The starting design is a nanobody (VHH) of 113 residues, modelled against a DUF4258 domain-containing protein from Candidatus Methanoperedens nitroreducens.

Target sequence: MDFDCSQHAEMKLKERKISKSEAEDIIKNPESVFLDIETGNLVAVGERKSRPGHRLIIVYSSGERIKLITVIDTSRMEIIKMREKRGRWVRIK

Starting design: EVQLVESGGGVVQPGGSLRLSCVASRIDVSEEVLAWYRQTPGNQRDWLATITTDGSTYYADSVKGRFTVSRDNAKNTVYLQMNSLRPEDTALYYCRDLLLLYWGQGTLVTVSS

Predicted starting complex, target first:
Amino acid sequence: MDFDCSQHAEMKLKERKISKSEAEDIIKNPESVFLDIETGNLVAVGERKSRPGHRLIIVYSSGERIKLITVIDTSRMEIIKMREKRGRWVRIK
Amino acid sequence: EVQLVESGGGVVQPGGSLRLSCVASRIDVSEEVLAWYRQTPGNQRDWLATITTDGSTYYADSVKGRFTVSRDNAKNTVYLQMNSLRPEDTALYYCRDLLLLYWGQGTLVTVSS
């Protein structure tokens, strides 16, 4: 799968030493997926295989091509819990 | 391979209505998450509406109250009922499976007097 990155997403990938292929693999085979009903963006969550105990949270747009918007590397899932609790992110997988 | 085929687009006057259809093959729409998008020239595809496996529906603010997404499992089809159409609704409309990331080819809606 070929996709675009925003300048912000490229900065985040570089900061965390996350390859584009790691992000792509998670988008292709995610542990969970959410719809952000305020933006229409999708959020894929999956294990970061190169860093056990961590997950990547990948926010991407669903236009003609997939565009990475931002990436979060975390061992804690608080942002998901908050967004889901407020009804902004709806689990679709 | 999965196919999504949209139909029902056409030319309609402002204030009019259209119903778009998205017929799926090689997947069961009752087990998928289907969505509608639209695109105007030079712009990205904008999300409009989603229907989830449990039948819940979600809408972008720009179409809430005017558009309704629904599903007919027996026909393996997802619909977009568009009411109170405006010239700014003129676009190419796409169906998408959000989990498998497949797109349809699109159907053109023109709202014009």

Residues are numbered sequentially along each chain, not by an antibody scheme. All structures and binding effects described here are inferred by computation, not observed.

The binder lies against a largely hydrophobic surface formed by the target's strands. Framework W47 covers target L35, I37 and G40, while in CDR2, T50 meets target L35 and Y58 meets target I37 and V90. Binder V33, L98 and L99 gather around target I92, with L98 also reaching target L42. Binder R96 hydrogen-bonds to the backbone of target S62, and framework R45 and W103 rest on target G63. This design is the first running best.

The first step is L101F, in CDR3, for which the model expects binding to rise. The leucine only grazes target I27, Y60 and I66, whereas phenylalanine packs against M1, I27 and I66. The larger, flat ring probably fills a hydrophobic patch that leucine leaves partly open. Binder L99 also gains contact with target V33. L101F joins the running best.

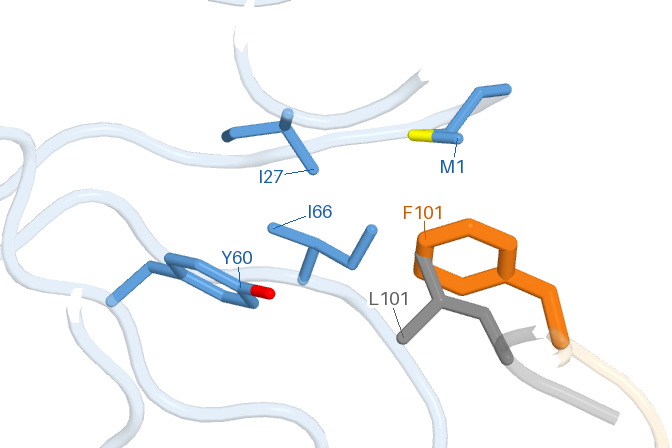
L101F beside target M1, I27, Y60 and I66, with the old side chain gray, the new one orange and target residues blue. Each close-up shows one of several predicted models, with close polar atoms joined by dashes; the text counts only contacts that most of the models share.

With Y58L + F101M, predicted binding weakens. In CDR2, L58 keeps target V90 but loses I37, and M101 keeps target M1 and I27 but loses I66. Binder W103 gains a hydrogen bond to the backbone of target G63, apparently too little to offset the loss of the rings. Neither edit is kept.

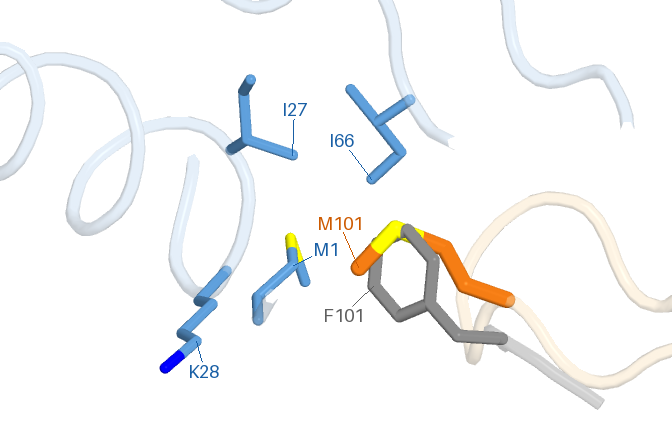
F101M with target M1, I27, K28 and I66.

The V33F + Y59R + L99R variant is predicted to engage the target far less strongly than the running best does. It has no reliable pose, so its contacts cannot be read. F33 adds bulk in CDR1 beside target I92, and R99 brings a positive charge to target V33, I92 and K93. Either could be disruptive, while Y59 had only brushed target I37.

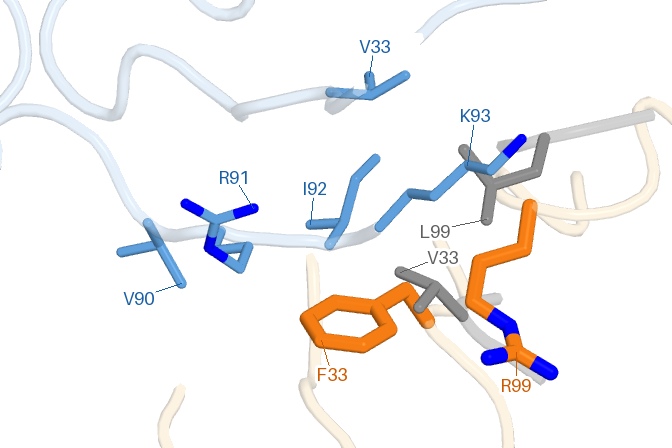
L99R and V33F near target V33, V90, I92 and K93.

With T50A + L99Q + F101L, the modelled association seems to deteriorate. Alanine scarcely reaches target L35. Polar Q99 gives up leucine's packing on target V33, I92 and K93 for a faint touch of I92, and L101 merely skims target L42. Each edit thins the hydrophobic contact, so their shares cannot be separated.

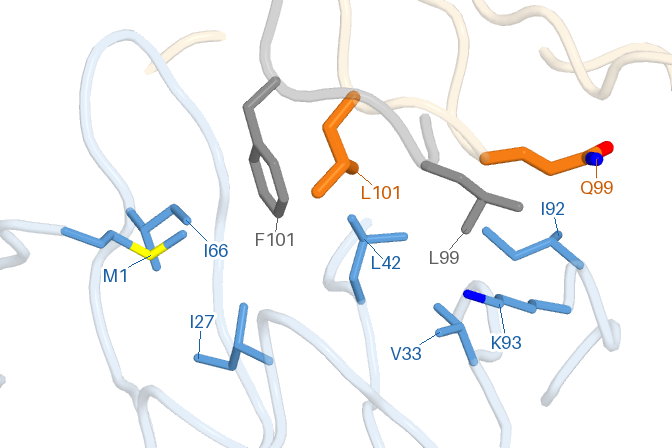
F101L and L99Q with target M1, I27, V33, I66 and I92.

For V33I + F101Y, the model expects binding to fall. Binder I33 meets target I92 as valine did, although binder L98 loses that contact. Y101 forms a hydrogen bond to target Y60 but no longer packs on M1, I27 and I66. The new bond may be a poor exchange for buried nonpolar surface.

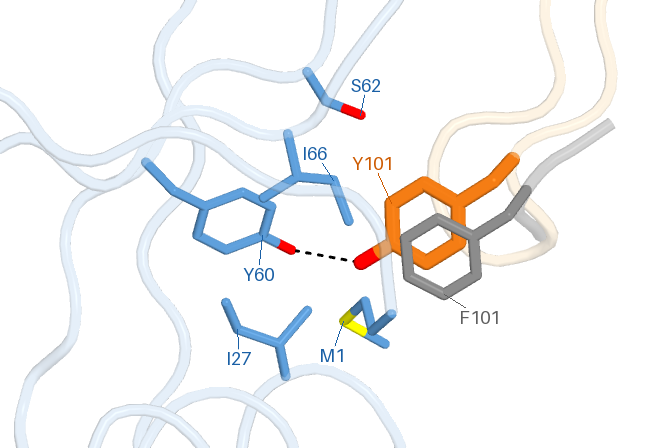
F101Y with target M1, I27, Y60 and I66.

With L98K + F101W, predicted binding weakens sharply, and the model cannot place the binder with confidence. Lysine puts a positive charge where leucine met target L42 and I92, close in sequence to the binder's own R96. Tryptophan may be too large for the patch that phenylalanine occupies. Either could be responsible.

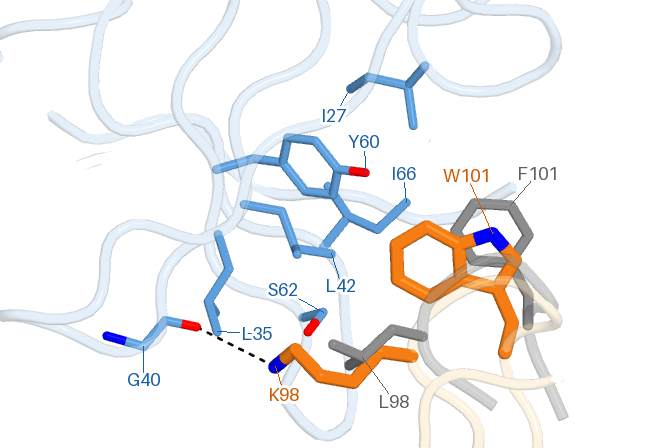
F101W and L98K near target I27, L42, Y60 and I66.

The T52I + L98D variant is predicted to engage the target more strongly than the running best does. In CDR2, isoleucine packs on target I92, which threonine hardly reached. D98 lets go of I92 but stays against target L42, so cover of I92 in effect passes between loops.

The framework contacts change too. Binder Y37 and W103 now pack on target S62, and R45 forms a salt bridge with target E64. Binder R96 loses its bond to the backbone of S62, though it still hydrogen-bonds to that residue. Neither edit is tested alone, so they share the credit, and both are carried forward.

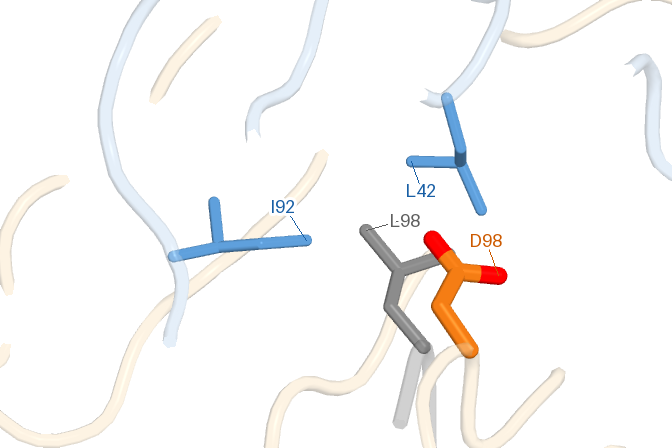
L98D with target L42 and I92.

With Y58E + L99T, the modelled association seems to deteriorate greatly, leaving no dependable pose. Glutamate replaces a ring lying on target I37 and V90 with a charge, and threonine is shorter and more polar than the leucine it replaces. Both plausibly leave hydrophobic target surface poorly covered.

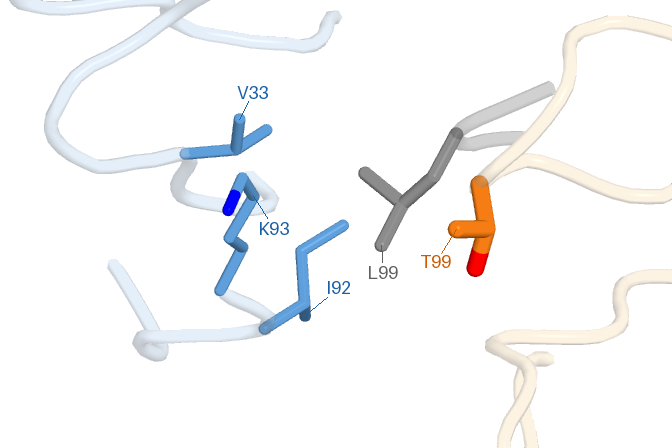
L99T laid onto the earlier design's pose, with target V33, I92 and K93.

For L34M, the model expects binding to hold. Neither side chain at this CDR1 position makes lasting contact with the target. Elsewhere, binder Y58 picks up target L35, while R96 loses its hydrogen bond to target S62 and L99 loses target I92. With no net gain, L34 stays.

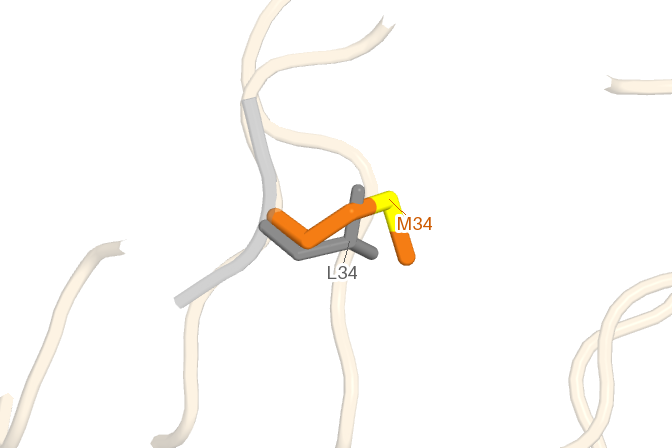
L34M, with no target residue close enough to be drawn.

With L99F, predicted binding weakens greatly. The ring still packs on target I92 and K93 but loses target V33, while binder Y58 gains target L35. Because this edit stands alone, it shows that hydrophobicity is not enough at position 99. Leucine's branched shape probably fits where a rigid ring does not.

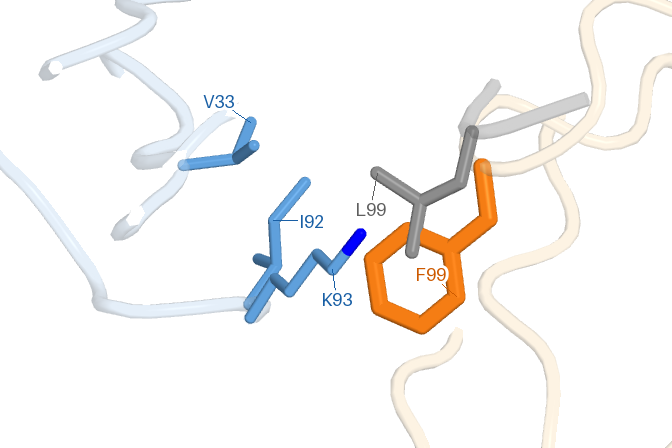
L99F with target V33, I92 and K93.

The Y58R + Y59N + D98E variant is predicted to engage the target much less strongly than the running best does. R58 lies along target L35, I37 and V90, N59 makes no lasting contact, and E98 keeps target L42 while adding a hydrogen bond to S62. However, the unedited L99 loses target V33 and I92. That loss, or a charge on nonpolar surface at position 58, may outweigh the additions.

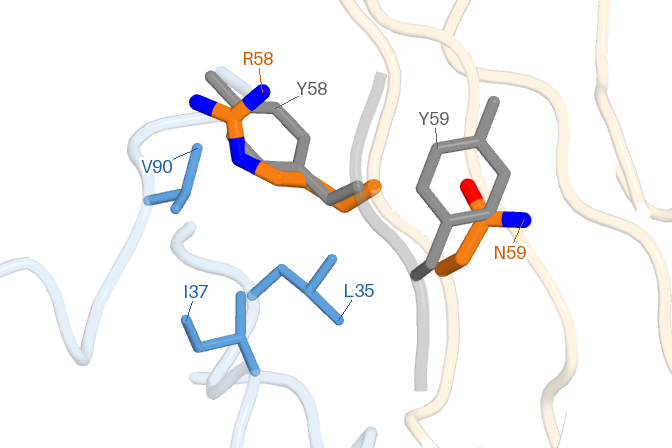
Y58R and Y59N with target L35, I37 and V90.

With L99Y, the modelled association seems to deteriorate severely, and no trustworthy pose emerges. Tyrosine, like phenylalanine, sets a ring where leucine spanned target V33, I92 and K93, which strengthens the inference that this site is selective for shape.

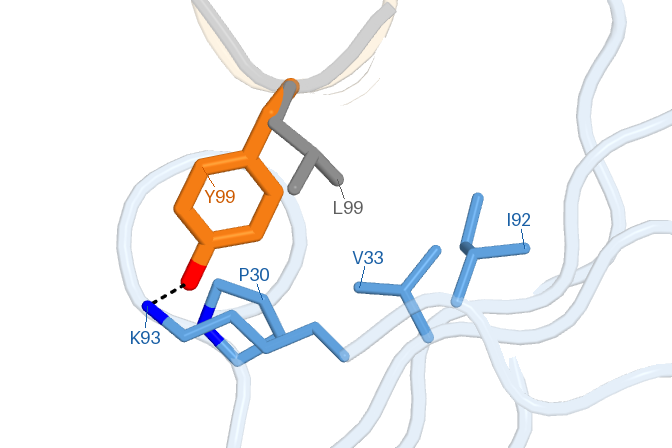
L99Y near target P30, V33, I92 and K93.

For V33I + D98N + F101L, the model expects binding to fall steeply, and the binder's placement is uncertain. The edits add bulk beside target I92, remove the charge beside target L42 and undo the first step. The return to L101 probably costs something, but the other effects cannot be isolated.

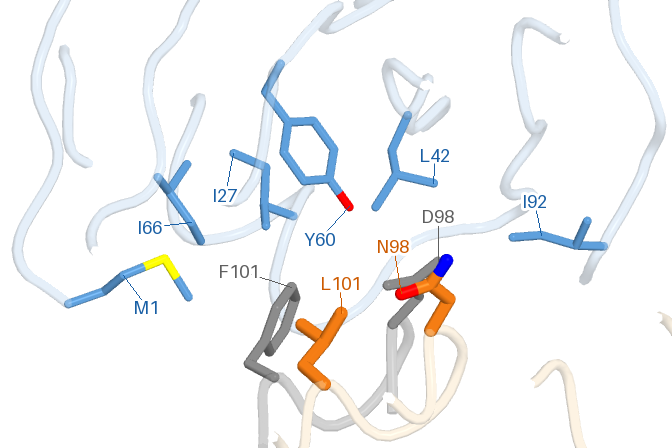
F101L and D98N near target M1, I27, L42 and I66.

With D98L + L99Y, predicted binding weakens greatly. L98 meets target I92 instead of L42. Y99 packs on target I92 and K93 and hydrogen-bonds to the I92 backbone, but misses target V33. Binder R96 regains its bond to the backbone of target S62, while Y37 and W103 lose that residue. This reversal suggests that position 98 influences how the framework sits, and restoring leucine there does not rescue Y99.

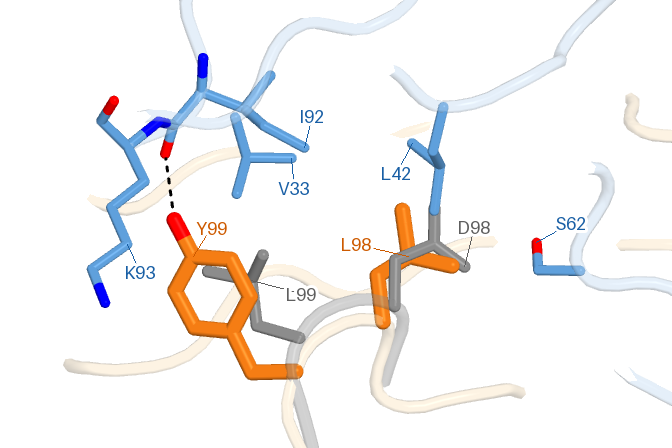
L99Y and D98L with target V33, L42, S62, I92 and K93.

The R96T variant is predicted to engage the target far less strongly than the running best does. No convincing pose is found. Arginine in CDR3 both packs on target S62 and hydrogen-bonds to it, and threonine is probably too short to do the same, so R96 appears to be an anchor.

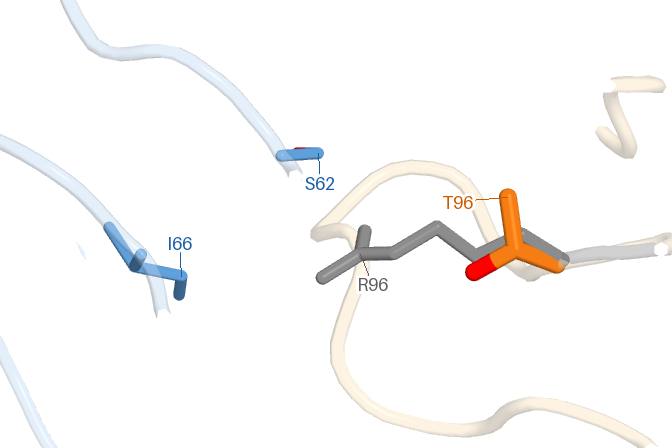
R96T laid onto the earlier design's pose, with target S62 and I66.

With Y58R + Y59K, the modelled association seems to deteriorate greatly, without a settled pose. Two positive side chains replace the tyrosines near target I37. Since Y59 makes so little contact, losing the Y58 ring is the likelier cause, although it is not isolated.

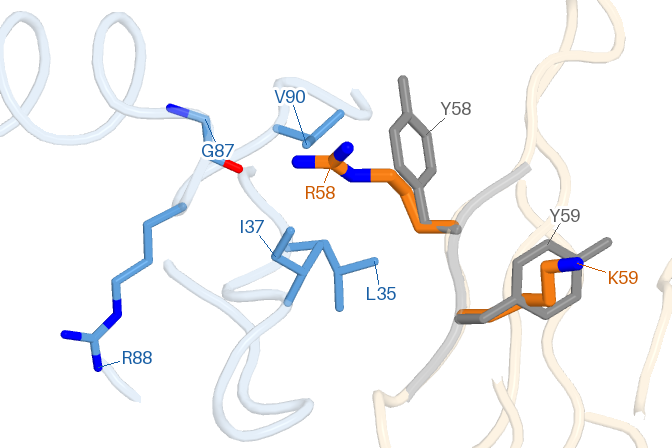
Y58R and Y59K laid onto the earlier design's pose, near target L35, I37 and V90.

For S30R + F101M, the model expects binding to hold. Position 30, in CDR1, has no steady contact before or after. Methionine loses target M1 but keeps I27 and I66, so it may be a passable substitute for phenylalanine, unless R30 masks a cost. The running best is unchanged.

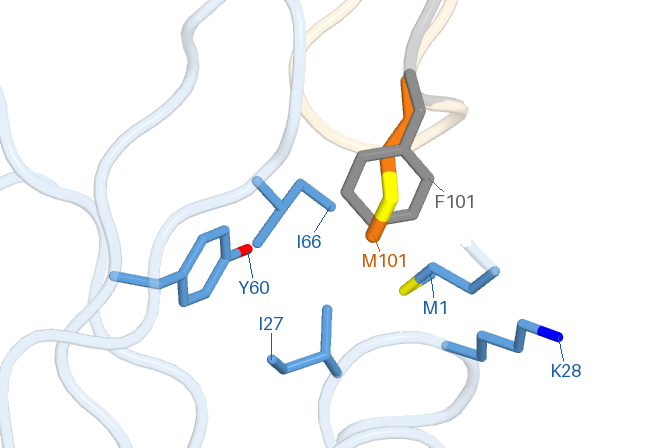
F101M with target M1, I27, K28, Y60 and I66.

With D28T + S30R + D54S, predicted binding improves. None of these CDR1 and CDR2 positions touches the target steadily in either form, and the only added contact is binder Y58 on target L35, which also appeared in variants that did not improve. The contacts therefore do not explain the gain. A more positive net charge or altered loop preferences might contribute. All three edits are kept.

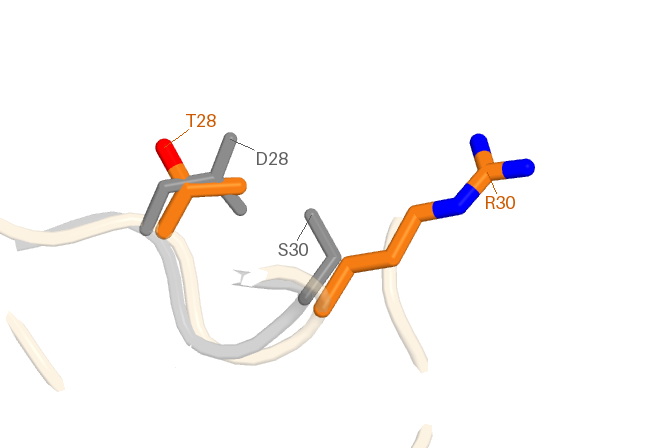
D28T and S30R, with no target residue close enough to be drawn.

The F101N variant is predicted to engage the target much less strongly than the running best does. Small, polar asparagine leaves target M1 and I27 and only grazes I66. Binder Y37 and R96 also lose their packing on target S62, suggesting that filling the hydrophobic patch steadies the neighbouring contacts.

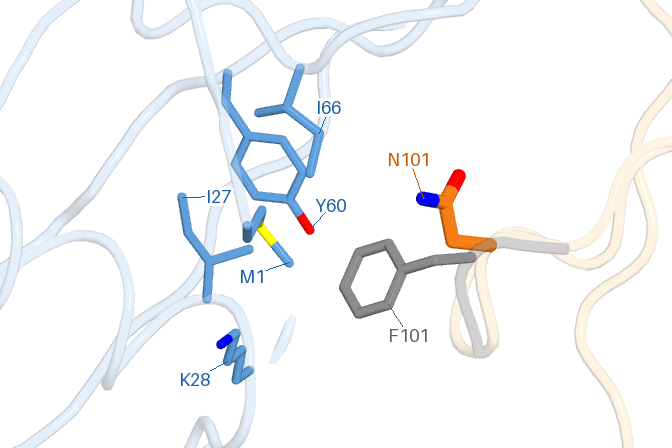
F101N with target M1, I27, K28, Y60 and I66.

The best design overall carries D28T + S30R + T52I + D54S + L98D + L101F. It is predicted to bind far better than the start, with a confidently modelled interface.

Final design: EVQLVESGGGVVQPGGSLRLSCVASRITVREEVLAWYRQTPGNQRDWLATIITSGSTYYADSVKGRFTVSRDNAKNTVYLQMNSLRPEDTALYYCRDDLLFYWGQGTLVTVSS

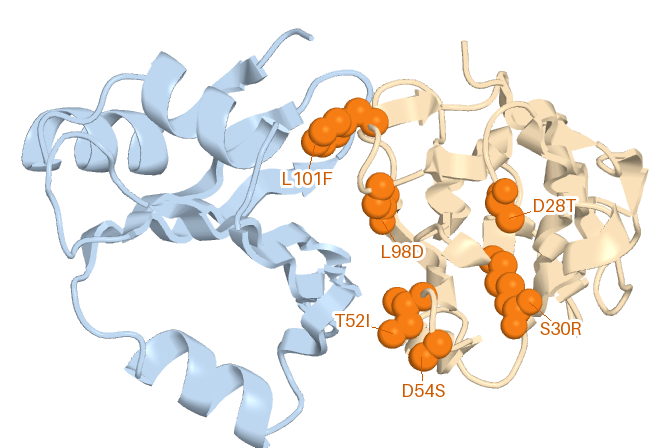
The final complex, with the target pale blue, the binder pale orange and side chains that differ from the start as orange spheres.

For this target, the predictions favor well-fitted hydrophobic contacts beside a small polar anchor. Binder position 101 does best with phenylalanine against target M1, I27 and I66, with methionine a possible second. Position 99 wants leucine against target V33, I92 and K93, supported by binder V33 and I52 around I92. Binder W47, T50 and Y58 cover the target's L35, I37 and V90 surface, where every variant lacking Y58 fares worse.

At the target's S62 to E64 stretch, the predictions favor keeping binder R96, flanked by Y37, W103 and the R45 salt bridge. D98 beside target L42 is favored in combination with I52, as are T28, R30 and S54 together outside the contact surface. They argue against rings or polar groups at position 99, a small polar residue at 101, charge at 58 and a short side chain at 96, and against trading hydrophobic packing for an extra hydrogen bond.